Q: How does an antibody grip a greasy helix bordered by charged side chains and exposed loop backbone? That is the problem posed by this site on a DUF1659 domain-containing protein from Clostridiaceae.

The target: MAITSNKISSMLQLKVKTGTDHEGNDITALQSYRKVKIDAAEQDVYDVAQVLGSYQTTPLVGVLKTDSFELINEA

The starting heavy and light variable domains: VH: QVQLQQPGAELVRPGASVKLSCKASGYNISKYFMNWFKQRPDQGLEWIGRIISFVDEIHYNQKFKDKAILTVDRSSSTAYMQLSSLTSEDSAVYYCTRGIVFEDGVVTIAYWGQGTSVTVSS VL: DVVMTQTPLSLPVSLGDQASISCRSSQTLVHSDGNPLLHWYLQKPGQSPKLLIYKVSNRFSGVPDRFSGSGSGTDFTLKISRVEAEDLGVYFCSQELLNSVTFGGGTKLEIK

The two are predicted to dock like this:
């Protein structure tokens, strides 16, 4: 059994603080940019996140890179 | 040393299209917004739009969304703005600009090209 | 649409004078870190604009310390403590949001 994984998409997500819940925990939301190239370096993704985040009216609290993979059985 | 090179002048006919270039050197053109501005004599600066090609994100001033198309060619490090259906109202100087990153933030409109003077004349 | 209103339109000075230029926005400018994306530029005749002050009060690289910016909400000011000949030209304020960049109409700093 030989399972391989192929990355098929890469997405940049900005995590922004939108409020605070009744227990004092941050309420956050994601702003997604779906057209990141598959082979983009993570430092470049982070640098671009800082550029896009410079327009946020609410605090930027995280940067996520979300990848999707296709699993293939090459038996 | 960041440089944005624009052609000095373009003479075009009414109804035609023109594609203005902005060649960037000294940085990765895809990682920052490239902004475009219009300035007519005795008038202020008007923002046309911005593009950051790393994520294919483009924003247009609604006034220009049917007039301008912004693109970036990463391999030549050149941004382009195509203006269509030209009239005398499109005669202006057009600037490209790019940002800079500081330790404590980003300024997206920091360095300006020298501008391209577009003249629409019959 | 955020409208930026500059006053005065023309500001005659003598060299060495203090100069003060006002910029008012039609809406309160906000940003996550408390410093709105409000910038000041100088355009000399025949040249492109050059950045002077970014995010209300930060001097750009190479800008002399006689330039200072201040303000909050809707009211912003650029001050030049001692005007020099190289400071003459048209000053613009601007604001930017992701989907909107607008400039004030400009203030021409000129010799009396």

A: It has to cover the nonpolar surface while finding partners for the polar groups nearby. Every structure and outcome here comes from prediction, with nothing measured in a lab. Numbering runs sequentially along each chain, and the template is the best design so far.

Q: What does heavy F54Y do? That CDR-H2 phenylalanine rests on target A40, D44, V45 and V48.

A: Computed binding goes up, making this the template. The tyrosine keeps most of that packing, hydrogen-bonds to target D44 and makes a backbone hydrogen bond with target K37, while heavy D56 gains a salt bridge to K37. A hydroxyl probably suits this boundary between greasy and charged surface.

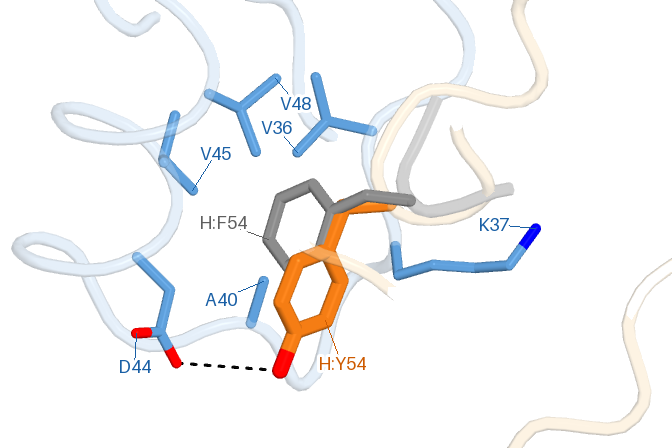
Heavy F54Y near target K37, D44 and V48, with the old side chain gray, the new one orange and target residues blue. These views use one predicted model apiece and draw its polar contacts as dashes; some don't hold up in repeat predictions, and the text doesn't count them.

Q: Take heavy F33W, Y54D and V107L. Heavy F33 covers target V51, L52 and Y55, heavy Y54 bonds to target K37 and D44, and heavy V107 meets target V51 and S54.

A: The calculation strongly disfavors them and finds no reliable pose. Aspartate could repel target D44, or tryptophan could crowd the helix; the effects cannot be separated.

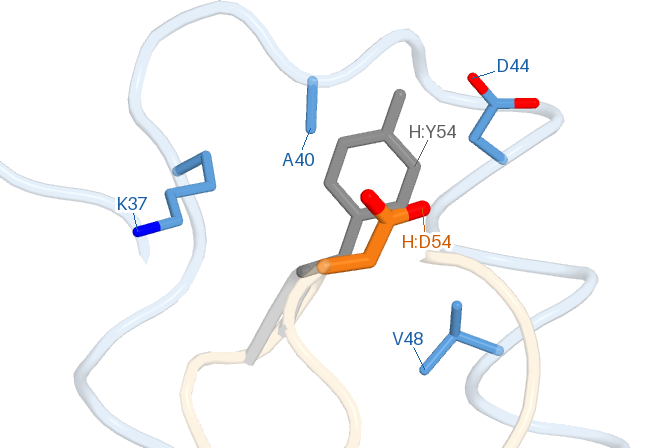
Heavy Y54D with target K37, A40, D44 and V48.

Q: What about heavy F33K and S53W with light L97M? Besides heavy F33's helix contacts, heavy S53 has a backbone hydrogen bond to target K37, and light L97 grazes target Y55.

A: Computed binding falls sharply, leaving the pose uncertain. Placing lysine's charge against nonpolar side chains is one plausible cost.

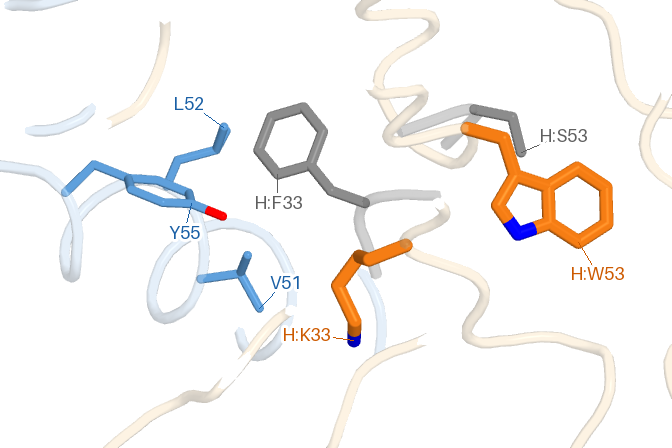
Heavy F33K and S53W with target V51, L52 and Y55.

Q: Consider heavy I52L, V55I and V101Y. Heavy I52 touches target V48 and V51, heavy V55 touches target Y33, V36 and V48, and heavy V101, in CDR-H3, brushes target V51.

A: This design is favored by the calculation and becomes the template. The leucine and isoleucine both reach target L52, and the tyrosine lies against target V51 and Y55, although light E96 loses its hold on Y55. Fuller nonpolar coverage may explain the joint gain.

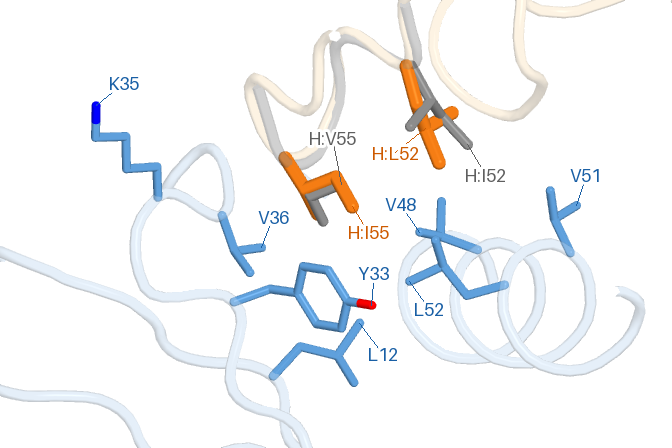
Heavy V55I and I52L with target Y33, V36, V48, V51 and L52.

Q: And heavy F33Y and R50N with light S32P? Heavy F33 sits on the helix, heavy R50 lies against target Y55, and light S32 makes a backbone hydrogen bond with target T57.

A: Computed binding drops a long way. Heavy Y33 retains only target L52, the asparagine has no stable contact, and the proline touches target Q56 and T57 without that bond. Proline lacks a backbone NH, which may add to the cost of thinner packing.

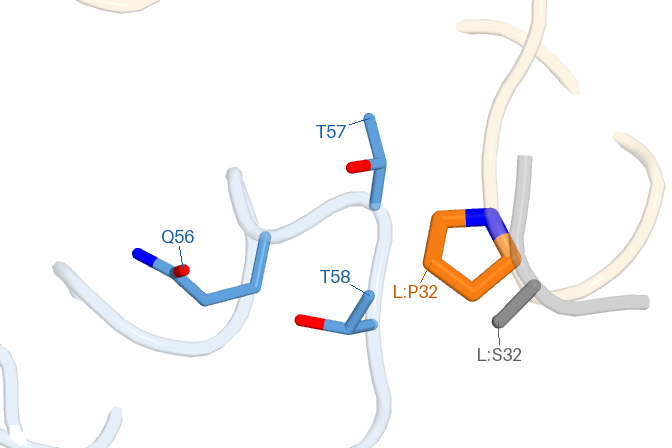
Light S32P with target Q56, T57 and T58.

Q: How do heavy I55S, heavy G105Y and light S32N fare? The isoleucine contacts target Y33, V36, V48 and L52, the glycine skims target S54, and the serine bonds to target T57.

A: They are heavily disfavored, and the model cannot settle on a pose. Serine would probably leave the isoleucine's greasy patch unfilled, though either other change could contribute.

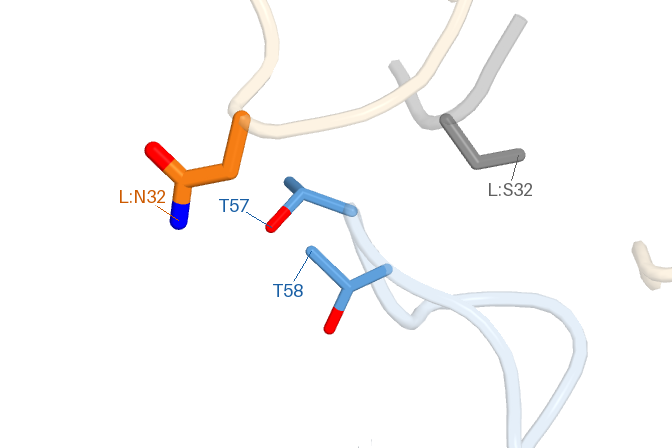
Light S32N, laid onto the earlier design's pose, with target T57 and T58.

Q: Suppose the changes are heavy R50Y, D104S and G105Q. The arginine touches target Y55, the aspartate has no lasting contact, and the glycine just reaches target S54.

A: Computed binding goes far down. None of the new residues holds the target, heavy Y32 leaves target V51, and heavy D56 loses its salt bridge. Those distant losses suggest a shifted fit.

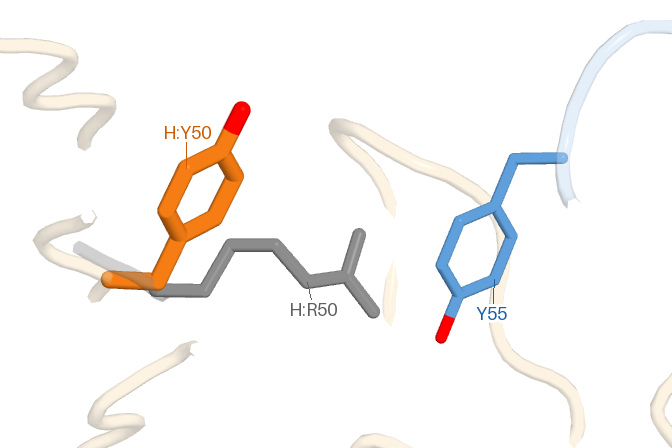
Heavy R50Y with target Y55.

Q: What of heavy L52F with light H31Y and L37S? Heavy L52 meets target V48 and L52, light H31 hydrogen-bonds to the backbone of target S54 and Q56, and light L37 grazes target S54.

A: The calculation disfavors this by a wide margin, with no dependable pose. The rings may be too bulky, but no contacts are available to confirm that.

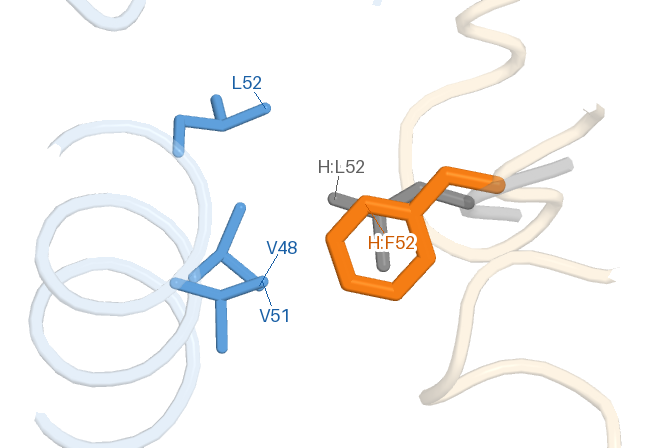
Heavy L52F with target V48, V51 and L52.

Q: How about heavy R50Y, I55V and F102P? Heavy R50 leans on target Y55, heavy I55 fills its nonpolar patch, and heavy F102 brushes target S54.

A: Down goes computed binding. Valine keeps target Y33 and V48 but loses V36 and L52, while neither tyrosine nor proline makes steady contact. Isoleucine's extra carbon may matter, though it is not tested alone.

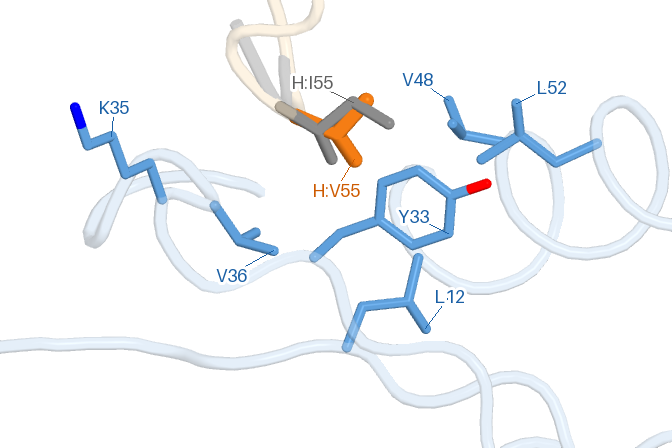
Heavy I55V with target Y33, V36, V48 and L52.

Q: What happens with heavy Y54F, heavy Y101L and light L98F? Heavy Y54 bonds to target K37 and D44, heavy Y101 covers target V51 and Y55, and light L98 also touches Y55.

A: The design is strongly disfavored. Heavy F54 lacks those hydrogen bonds, and heavy L101 only skims target Q50. Light F98 adds target L52, apparently too little to offset losing the tyrosines.

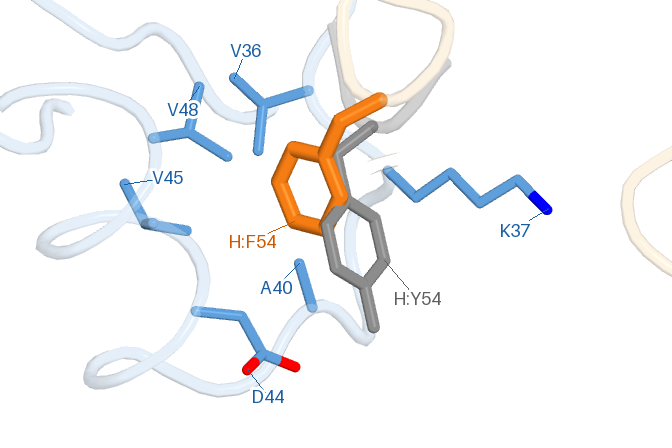
Heavy Y54F with target K37, A40, D44 and V48.

Q: And heavy G105E alone, where the glycine only just meets target S54?

A: Computed binding declines. Glutamate finds no stable partner, and nearby hydrogen bonds rearrange. The contacts do not clearly explain the drop, but the loop may need glycine's backbone freedom, consistent with the tyrosine and glutamine designs.

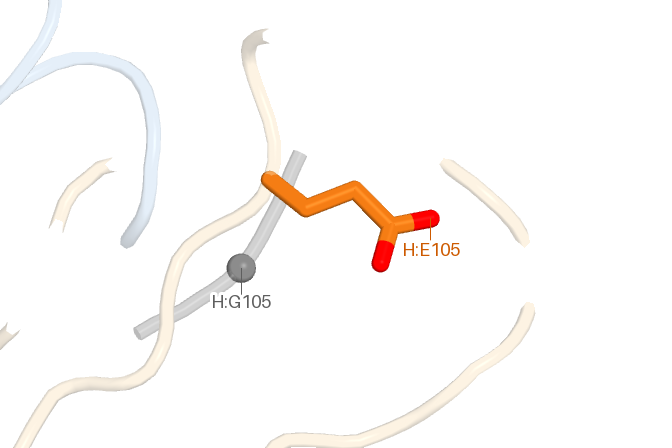
Heavy G105E, with the old binder laid onto the new pose and no target residue close enough to draw.

Q: Take heavy L52V, F102Y and D104V. The leucine touches target V48 and L52, the phenylalanine grazes target S54, and the aspartate holds nothing steadily.

A: A large fall in computed binding follows. Heavy V52 reaches only target V48, the other new residues make no lasting contact, and heavy Y54 loses its bond to target D44. A shorter side chain at heavy 52 may loosen CDR-H2.

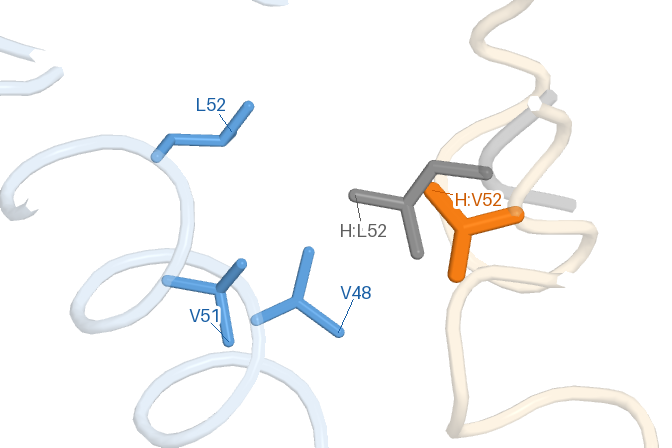
Heavy L52V with target V48, V51 and L52.

Q: What about heavy K31Q, R50F and E57D? The lysine forms salt bridges with target D44 and D47, the arginine touches target Y55, and the glutamate touches target Y33.

A: These are sharply disfavored, and no trustworthy pose emerges. Neutral glutamine cannot make the salt bridges, a likely part of the loss.

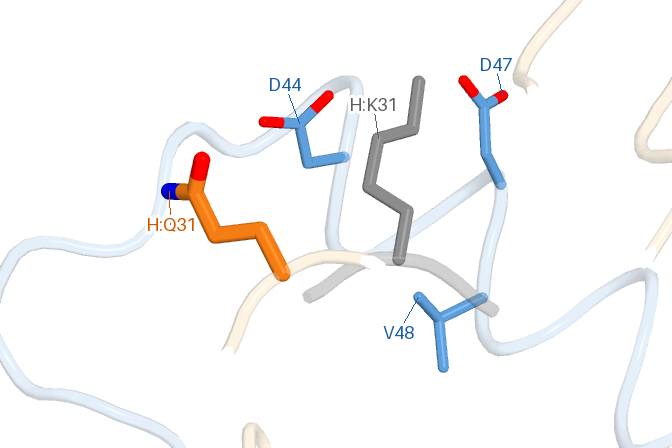
Heavy K31Q with target D44, D47 and V48.

Q: Consider heavy D56E with light L37Y and L97F. The aspartate touches target K35 and pairs with target K37, while the leucines skim target S54 and Y55 respectively.

A: Computed binding goes down steeply. Yet glutamate keeps the salt bridge, tyrosine bonds to the backbone of target S54, and phenylalanine reaches target T57. Heavy Y32 and L52 lose helix contacts, so the larger side chains may displace the core packing.

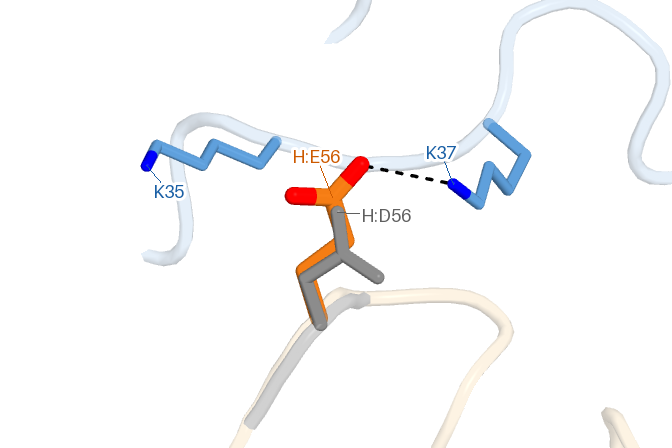
Heavy D56E with target K35 and K37.

Q: How do light V30P, S32R and L37V fare? In CDR-L1, the valine brushes target T57, the serine bonds to its backbone, and the leucine grazes target S54.

A: The calculation favors them, and this becomes the template. Arginine hydrogen-bonds to the backbone of target G53 and Q56, proline still brushes T57, and light V37 has no steady contact. Light H31 loses its hydrogen bonds, but heavy G105 gains a backbone bond with target S54. Arginine plausibly suits the exposed carbonyls at the helix end, though the credit is shared.

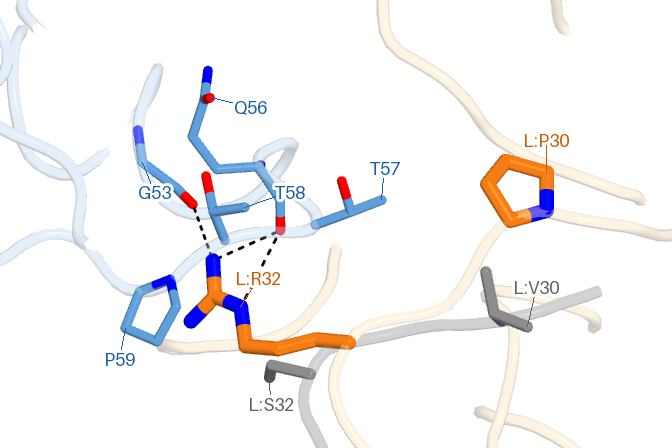
Light S32R and V30P with target G53, Q56, T57 and T58.

Q: And light P30A, given the proline's faint contact with target T57?

A: Computed binding goes down. Alanine makes no stable contact, and heavy F102, G105 and V106 all lose their interactions with target S54. Proline may stiffen CDR-L1 in a way that helps position CDR-H3.

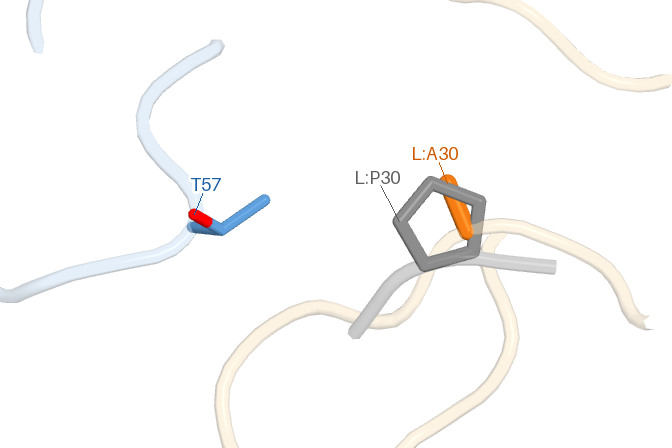
Light P30A with target T57.

Q: Which design is best overall?

A: The one carrying heavy I52L, F54Y, V55I and V101Y with light V30P, S32R and L37V. The calculation favors it greatly over the start and is confident of its interface.

Its sequences: VH: QVQLQQPGAELVRPGASVKLSCKASGYNISKYFMNWFKQRPDQGLEWIGRILSYIDEIHYNQKFKDKAILTVDRSSSTAYMQLSSLTSEDSAVYYCTRGIYFEDGVVTIAYWGQGTSVTVSS VL: DVVMTQTPLSLPVSLGDQASISCRSSQTLPHRDGNPVLHWYLQKPGQSPKLLIYKVSNRFSGVPDRFSGSGSGTDFTLKISRVEAEDLGVYFCSQELLNSVTFGGGTKLEIK

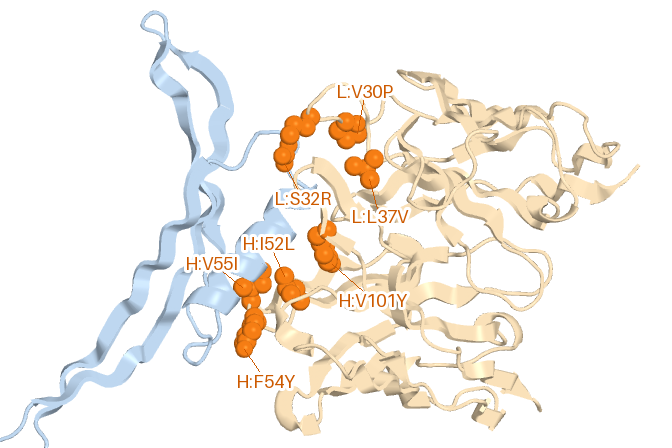
The whole final complex, with the target pale blue, the binder pale orange and side chains that differ from the start as orange spheres.

Q: What does this target want from a binder?

A: The predictions favor close nonpolar coverage of target V48, V51, L52 and Y55: rings at heavy F33 and Y101, aliphatic chains at heavy L52 and I55, and heavy R50 and light L98 against Y55. At the charged edge, they favor tyrosine at heavy 54, with heavy K31 facing target D44 and D47 and heavy D56 facing target K37. At the helix end, the favored design has light R32 bonding to target backbone, with light P30 and heavy G105 probably shaping the loops.

They argue against shrinking or charging the nonpolar core, crowding it with larger rings, or replacing heavy K31, R50 or G105. Most of this comes from combined changes; only heavy Y54, heavy G105 and light P30 have support from a single change.